Mutating a nanobody against a PRC-barrel protein

Our target was a PRC-barrel domain-containing protein from Myxococcaceae, possibly just one domain of it: MFNPADIQKGMTTRDRDGENLGSILSVDAAGFLLEKGQFFPRDYRVSFSEVTDIDGDDVYLREDLASLPGVRPDVLAARGALPRPAPLRHDLTGALGASSGDWDG

Our starting binder was this 114-residue nanobody: QVQLVESGGGLVQVGGSLRLSCVVSGSYPSNPPMGWYRQAPGKRREMVADIRKSGKTNYAGSVKGRFTISRDNAKKTSYLQMNNVKPEDTGVYYCRLFSKDSYWGQGTQVTVSS

Backbone model:
Amino acid sequence: MFNPADIQKGMTTRDRDGENLGSILSVDAAGFLLEKGQFFPRDYRVSFSEVTDIDGDDVYLREDLASLPGVRPDVLAARGALPRPAPLRHDLTGALGASSGDWDG
Amino acid sequence: QVQLVESGGGLVQVGGSLRLSCVVSGSYPSNPPMGWYRQAPGKRREMVADIRKSGKTNYAGSVKGRFTISRDNAKKTSYLQMNNVKPEDTGVYYCRLFSKDSYWGQGTQVTVSS
């Protein structure tokens, strides 16, 4: 229940459980880019299809942190989670709506 | 710079009620989500309840219907009303602020006696 046009630079993105994933650096037609923070090795792309809600200046994602592709291995290890390999675009037809959109590779 | 001060813990009889409070002090840019977690001896810390900026709430199944989280954004305070407490509610209760980094309170002991 949200309008993607309401997602703006400077808003906070959170995982399903409220973990702060970082601030939005830029927004384009398919999604947005998160500033590199403590959980990812570089700026992190999110597709609008990953978003479940907007609450004030907070944008919430469907997945919890441990289930997101590309989380730094040391972060997962500190949380008792095993690294998850990112799905390949060509191998997972339905996965194009998760993260790392089809326009970025 | 951000500090969370919990209060209201103590001894309570089975079936009784207790209200925990968490006052946030310091400078932070918005009303981030707040939560309450608990840890019983020998167990991992678990979510009890959390509350978003808008007032939307989530509860662990074991406390739903008995506990109520609320917030007063003007006072920078979160409340956990614990009703009809059970022995399994015994543990250290922690307040959490979901800012850029999570901030935690020192914990307050809740002990449910029969």

The site spanned target strands carrying Arg14, Asp53, Asp55 and Tyr60, and an acid-rich loop from Arg16 to Asn20. At the outset, the binder's CDR2 faced the strand aspartates, its CDR1 rested on target Arg14, and its CDR3 lay along the loop. Residues were numbered sequentially along each chain, without an antibody scheme.

All the structures were computed, so read every effect on binding as a prediction rather than a measurement. Each step was built on the current lead and compared with it.

1. We began with p.Asp101Glu in CDR3, and predicted binding was essentially unchanged. The binder's aspartate had only grazed target Gln38, and in a shifted pose the longer glutamate found no lasting partner. Neither acid seemed to contribute much at this edge of the interface, so the starting design remained the lead.

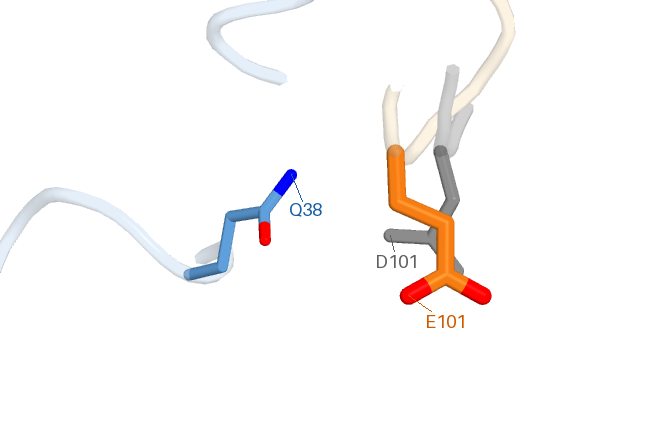
The p.Asp101Glu mutation near target Gln38, with the old side chain in gray, the new one in orange and the target in blue. Dashes in these pictures mark polar contacts in a single prediction; only those that persist from model to model count as bonds in the text.

2. The pair p.Pro32Asn + p.Phe98Ile was predicted to impair binding severely. In CDR1, Pro32 had brushed target Arg14. In CDR3, Phe98 had made a backbone hydrogen bond to that arginine and packed against target Gly18. The variant could not be placed reliably. A branched isoleucine might have fitted poorly against the loop, though losing the rigid proline could also have mattered.

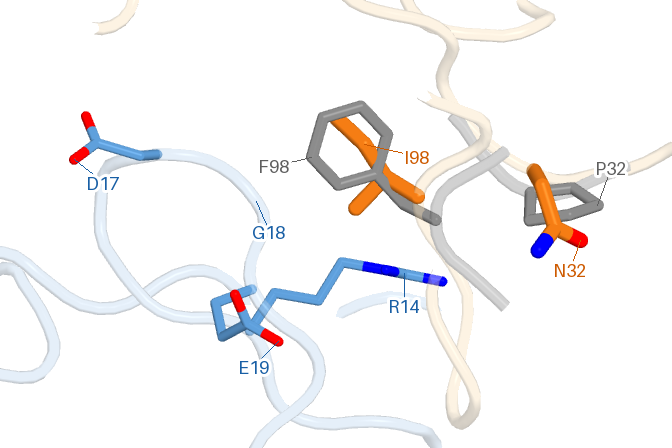
The p.Pro32Asn + p.Phe98Ile mutations beside target Arg14, Asp17, Gly18 and Glu19.

3. With p.Lys53Arg + p.Asp101Thr, the design ranked lower. The CDR2 lysine had sat loosely by target residues Asp55 to Asp58. As the pose shifted, the arginine formed a salt bridge with target Asp58 but also approached the positive target Arg14, and that repulsion may have outweighed the gain. The binder's Thr101 held no consistent contact.

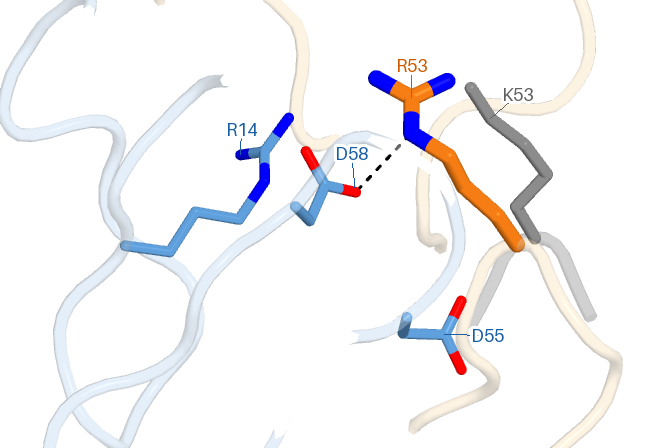
The p.Lys53Arg mutation near target Arg14, Asp55 and Asp58, with the old binder laid onto the new pose.

4. Next came p.Ser99Ala in CDR3, which was predicted to improve binding. The serine had lightly touched target Asn20, and the alanine lightly touched both Asn20 and Arg14. The clearer change was elsewhere: the pose shifted, and the binder's Lys53 gained a salt bridge with target Asp58. Dropping the hydroxyl may therefore have helped indirectly, by letting the nanobody settle differently. This became the current lead.

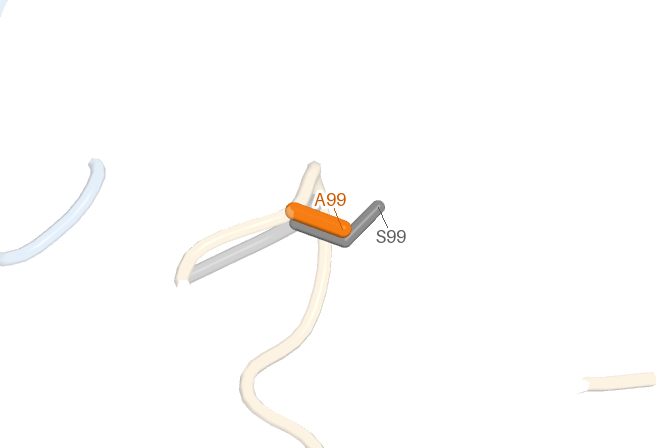
The p.Ser99Ala mutation, with the old binder laid onto the new pose and no target residue close enough to draw.

5. Predicted binding was sharply reduced by p.Arg52Ile + p.Lys100Asp. In CDR2, Arg52 had formed a salt bridge with target Asp53 and lain against target Asp55 and Tyr60, whereas Lys100 in CDR3 had only skimmed target Asn20. No dependable pose emerged. Both mutations took positive charge away from a binder facing an acidic surface, with the arginine the likelier loss.

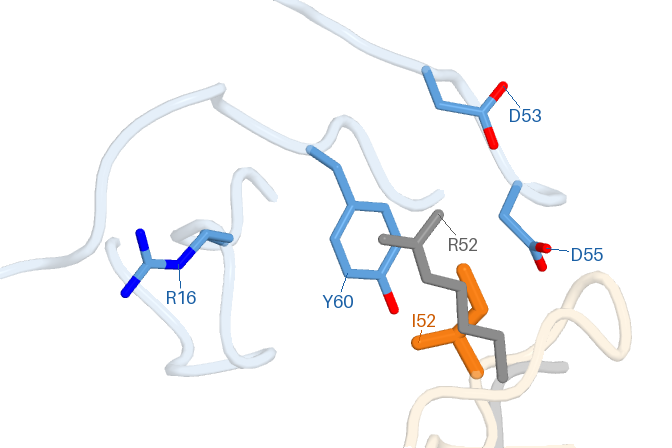
The p.Arg52Ile mutation near target Asp53, Asp55 and Tyr60, laid onto the earlier pose.

6. The combination p.Phe98Met + p.Asp101Thr was expected to enhance affinity. The binder's Met98 kept the backbone hydrogen bond to target Arg14 and the packing on target Gly18, while Thr101 just reached target Gln38 in a shifted pose. A flexible methionine may have moulded better to the loop, or shedding an acid may have helped, but the contacts did not separate these ideas. Both mutations were carried into the new lead.

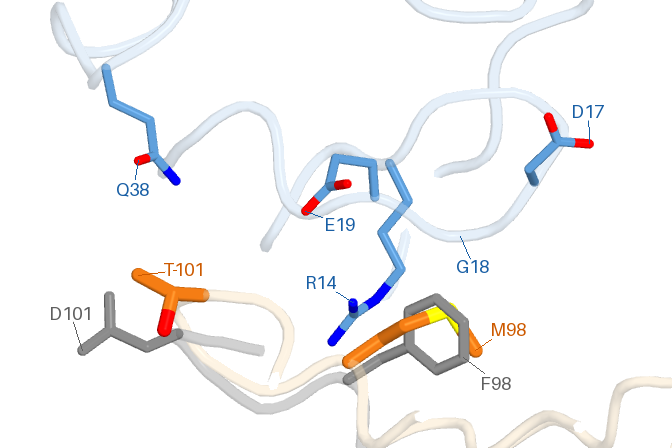
The p.Phe98Met + p.Asp101Thr mutations beside target Arg14, Gly18, Glu19 and Gln38.

7. For p.Arg52Lys + p.Ser102Gln, the prediction was a strongly destabilized complex. Notice that the lysine preserved the arginine's salt bridge to target Asp53 and its packing on target Asp55 and Tyr60. In CDR3, however, Ser102 had hydrogen-bonded to target Glu19, and the longer glutamine merely grazed Glu19 and Arg79. That lost bond was the visible cost, although lysine may also have been a poorer fit than arginine's broad, flat tip.

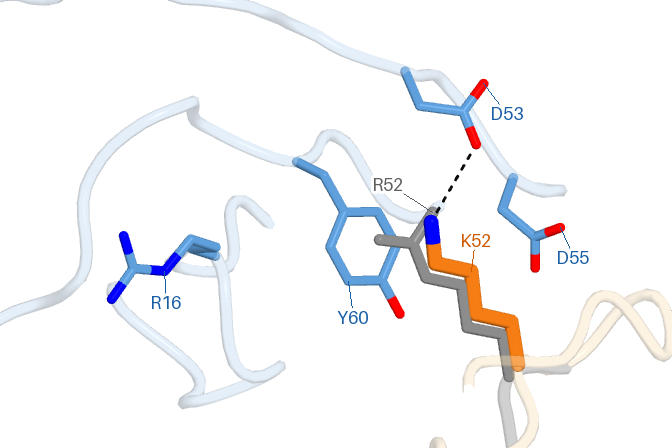
The p.Arg52Lys mutation near target Asp53, Asp55 and Tyr60.

8. The CDR2 double mutation p.Arg52Tyr + p.Lys56Ser ranked far lower. Both original side chains had formed salt bridges with target Asp53, and neither replacement carried a charge. The variant had no trustworthy pose, plausibly because hydroxyl groups could not stand in for positive charges around that aspartate.

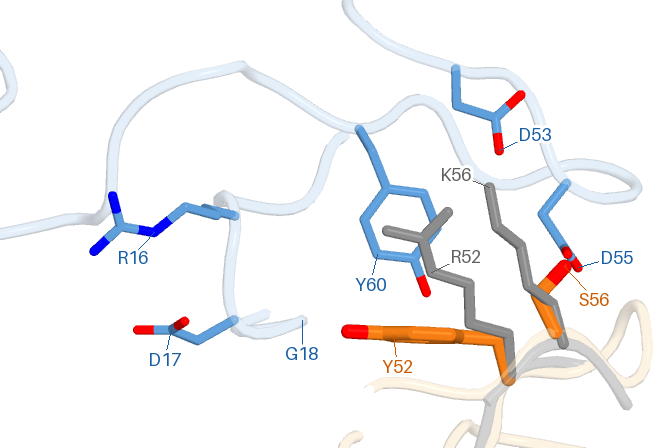
The p.Arg52Tyr + p.Lys56Ser mutations near target Asp53, Asp55 and Tyr60, laid onto the earlier pose.

9. At p.Arg52Trp + p.Lys53His, expected affinity fell steeply. In the current lead, the binder's Arg52 paired with target Asp53, and its Lys53 with target Asp57 and Asp58. A bulky tryptophan and a mostly neutral histidine were presumably poor partners for those acids, but the placement was too uncertain to show new contacts.

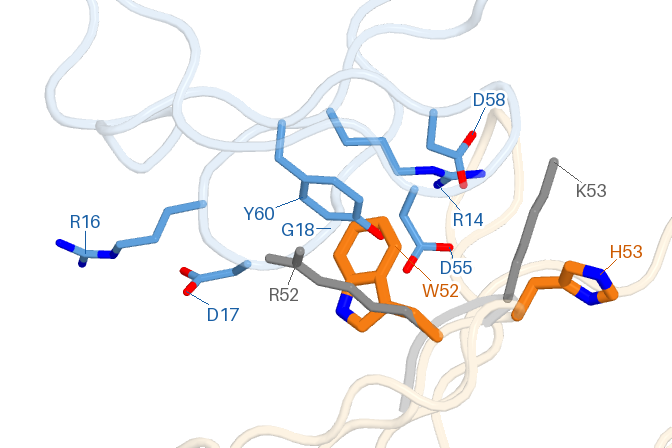
The p.Arg52Trp + p.Lys53His mutations near target Asp55, Asp58 and Tyr60, laid onto the earlier pose.

10. We then saw p.Pro33Tyr + p.Arg52Asn, which was predicted to impair binding greatly. The CDR1 proline had packed against target Arg14, and a tyrosine would have needed much more room there. The short, neutral asparagine could not reproduce the salt bridge to target Asp53. Either change might explain why the variant found no convincing pose.

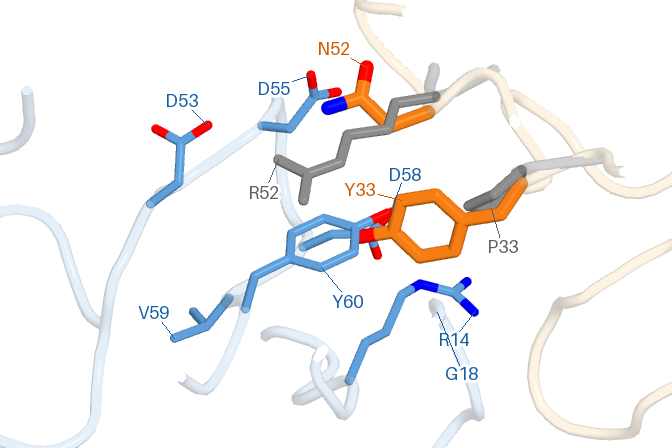
The p.Pro33Tyr + p.Arg52Asn mutations near target Arg14, Asp53, Asp55 and Tyr60, laid onto the earlier pose.

11. The mutations p.Pro32Gly + p.Ser54Asp left predicted binding much reduced. The glycine still brushed target Arg14. In CDR2, Asp54 kept the backbone hydrogen bond to target Asp55 but lost the one from the serine hydroxyl, and it set a negative charge beside target Asp53 and Asp55. As the pose shifted, the binder's Arg52 gained a salt bridge to target Asp55, while its Lys53 lost the one to target Asp57. Repulsion seemed the likeliest cause, perhaps compounded by a looser CDR1.

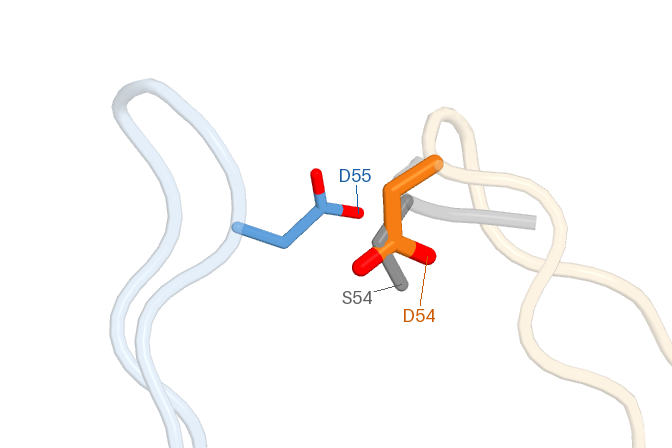
The p.Ser54Asp mutation beside target Asp55, with the old binder laid onto the new pose.

12. Then p.Ser54Thr + p.Ser102Glu was predicted to destabilize the complex markedly. The binder adopted a different pose, in which Thr54 retained only the backbone hydrogen bond to target Asp55. Its Glu102 formed a salt bridge with target Arg14 in place of the serine's hydrogen bond to target Glu19. The new ion pair apparently did not repay the loss of the serine contacts and the earlier orientation.

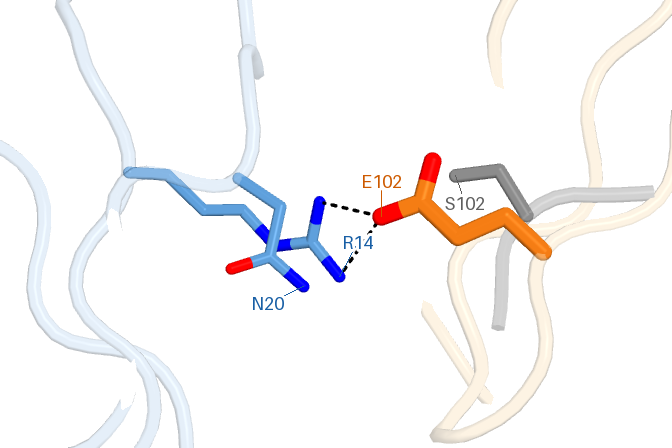
The p.Ser102Glu mutation near target Arg14 and Asn20, with the old binder laid onto the new pose.

13. The variant p.Pro33Val + p.Lys100Leu ranked well below the current lead. The valine packed on target Arg14 and Gly18, and the leucine, like the lysine, hardly touched target Asn20. In the shifted pose, the binder's Asn31 hydrogen-bonded to target Asp58, and its Met47 and Asp50 moved up to target Asp17, the latter acid against acid. CDR2 lost the Lys53 salt bridge to target Asp57 and the Ser54 backbone bond to target Asp55. These mixed changes did not clearly explain so large a drop.

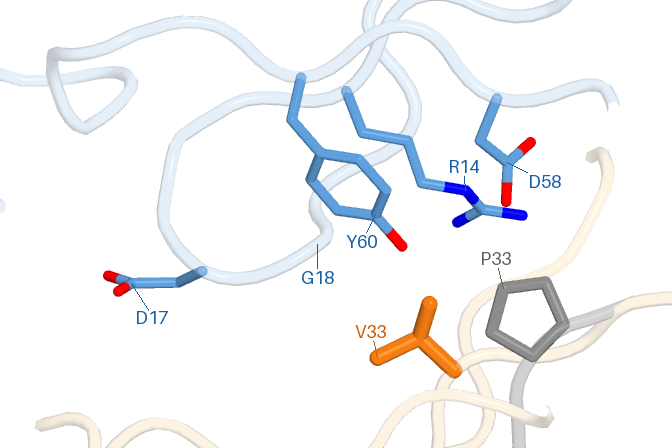
The p.Pro33Val mutation near target Arg14, Gly18 and Tyr60.

14. With p.Arg52Gln + p.Thr101Ile, affinity was expected to be greatly reduced. Glutamine offered hydrogen bonding but no charge for target Asp53, and no reliable pose was found. Since the binder's Thr101 had made only glancing contact with target Gln38, suspicion fell mainly on the loss of Arg52.

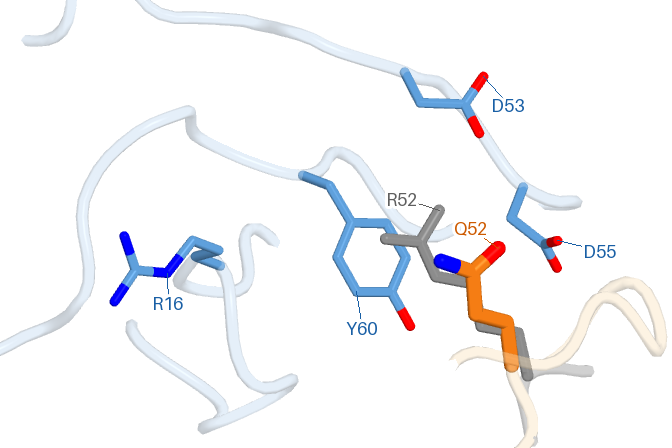
The p.Arg52Gln mutation near target Asp53, Asp55 and Tyr60, laid onto the earlier pose.

15. The pair p.Pro32Asp + p.Arg96Ile was predicted to stabilize the complex. Where the proline had brushed target Arg14, the aspartate formed a salt bridge. CDR3 meanwhile gave up Arg96's salt bridge to target Glu19, leaving an isoleucine that grazed target Glu19 and Arg79. The pose shifted, and the framework residues Arg44 and Met47 came to rest on target Gly80 and Asp17, respectively. As in step 13, the binder's Asp50 neared target Asp17, and the same Lys53 and Ser54 contacts were lost. The new salt bridge and broader packing may have outweighed those costs, though neither mutation was tested alone. This became the current lead.

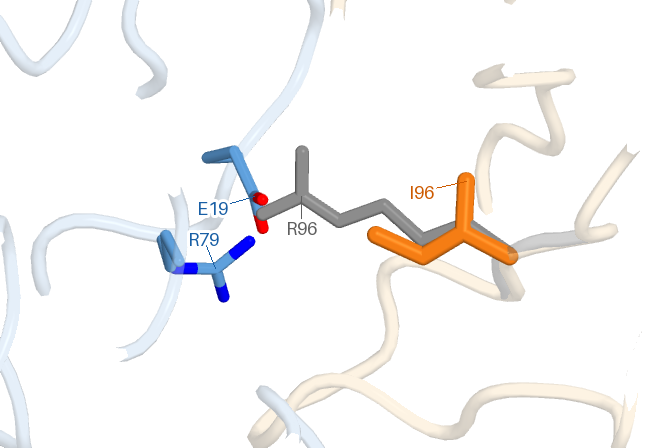
The p.Arg96Ile mutation near target Glu19 and Arg79, with the old binder laid onto the new pose.

16. Predicted binding was reduced with p.Asp32Ala + p.Ala99Gly. The alanine at binder position 32 could only brush target Arg14, so the salt bridge was gone. The glycine kept the backbone hydrogen bond that Ala99 by then made to target Asn20. That pointed toward the missing charge, although a more flexible CDR3 could have contributed.

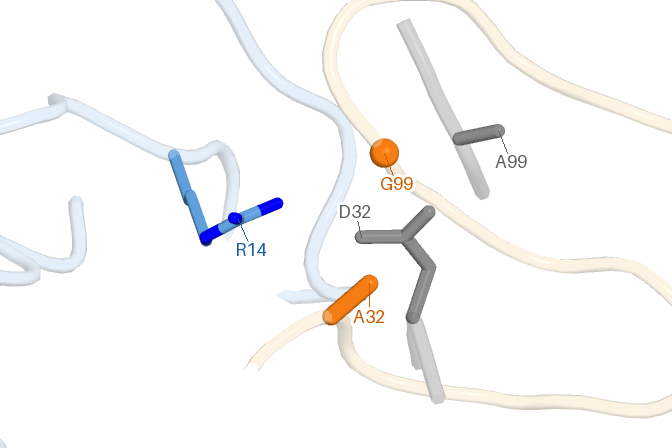
The p.Asp32Ala + p.Ala99Gly mutations, with target Arg14 drawn.

17. The CDR1 variant p.Asp32Thr + p.Pro33Ala ranked much lower. Both original residues had engaged target Arg14, the aspartate through its charge and the proline through packing. The variant could not be positioned with any certainty, perhaps because both holds on that arginine were disturbed together.

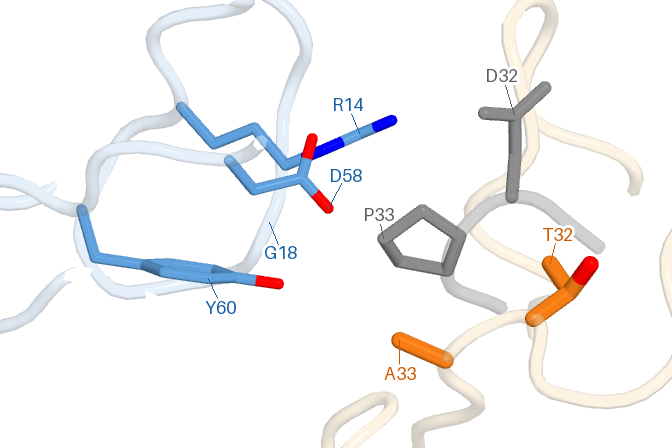
The p.Asp32Thr + p.Pro33Ala mutations near target Arg14, Gly18 and Tyr60.

18. In p.Asp32Ser + p.Asn58Asp, the mutations were predicted to impair binding heavily. The serine made no lasting contact where the aspartate had paired with target Arg14. In CDR2, the binder's Asn58 had hydrogen-bonded to target Asp17, and its replacement faced that residue with a like charge. The binder's Ser102 also lost a hydrogen bond to target Arr79's side of the site, specifically to Arg79. An attraction removed and a repulsion added probably acted together.

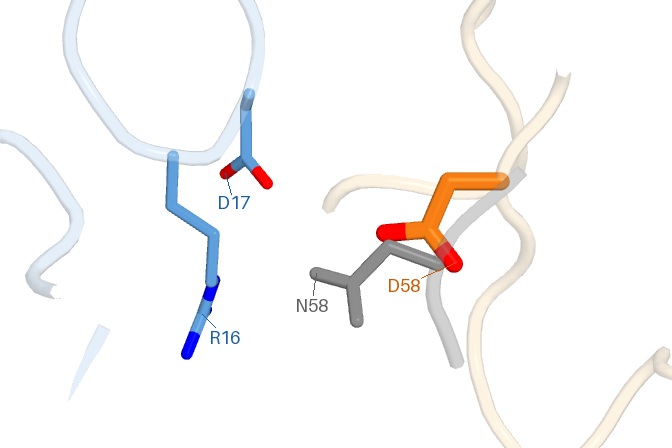
The p.Asn58Asp mutation beside target Arg16 and Asp17.

19. Expected affinity dropped sharply for p.Asp32Trp + p.Thr101Leu. Tryptophan can stack against an arginine, but it could not reproduce the salt bridge with target Arg14, and no credible pose appeared. The leucine replaced a threonine that had scarcely met target Gln38, so the CDR1 change seemed the more likely cause.

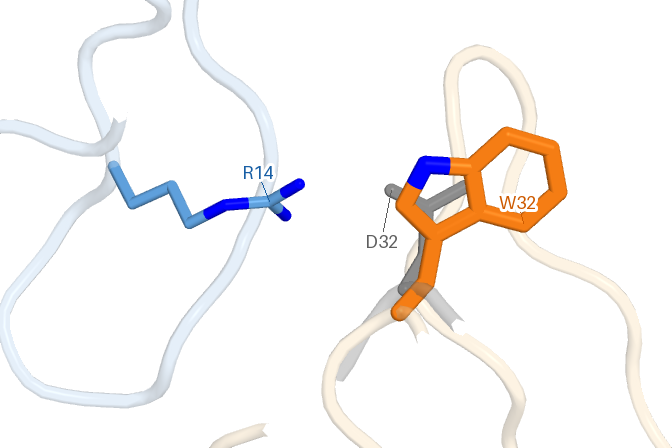
The p.Asp32Trp mutation beside target Arg14.

The best design overall was the lead from step 15, carrying p.Pro32Asp + p.Arg96Ile + p.Phe98Met + p.Ser99Ala + p.Asp101Thr. It ranked far higher than the starting nanobody, and its interface was predicted with confidence.

Its sequence was: QVQLVESGGGLVQVGGSLRLSCVVSGSYPSNDPMGWYRQAPGKRREMVADIRKSGKTNYAGSVKGRFTISRDNAKKTSYLQMNNVKPEDTGVYYCILMAKTSYWGQGTQVTVSS

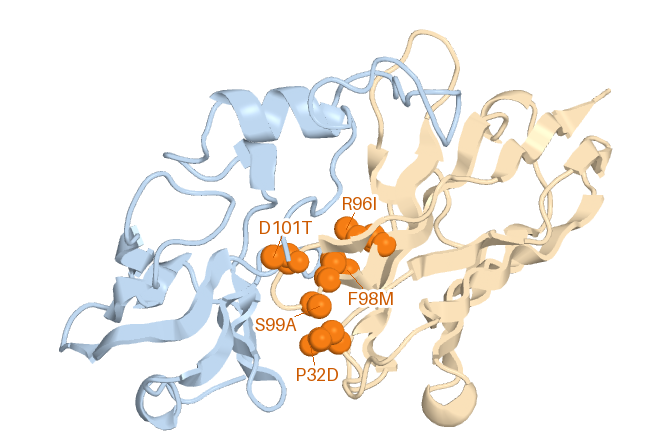
The whole final complex, with the target in pale blue, the binder in pale orange and the side chains that differ from the start as orange spheres.

So what did this target want? Most mutations came in pairs, so single-position preferences remained inferences. At target Arg14, the predictions favored an acid at binder position 32, with Pro33 packed alongside. At target Asp53 and Asp55, they favored positive Arg52 and Lys56 and the small hydroxyl of Ser54. Every variant that replaced Arg52 ranked far lower, even the one with lysine.

Along the target's Asp17 to Asn20 loop, the favored binder offered a neutral hydrogen-bonding Asn58, a pliable Met98 and a small Ala99, with Ser102 reaching target Glu19 and Arg79. Framework residues Gln39, Arg44 and Tyr94 extended the contact across target Gly80 to Pro83, though none was mutated. Binder position 101 stayed peripheral, and the salt bridge from position 96 could be traded away.

The predictions argued against new acids at binder positions 54 and 58, where they faced target aspartates, against longer side chains at 102, and against giving up the charge at 32 or 52. Above all, they favored matching each patch's charge while keeping the neighboring hydrogen bonds and packing intact.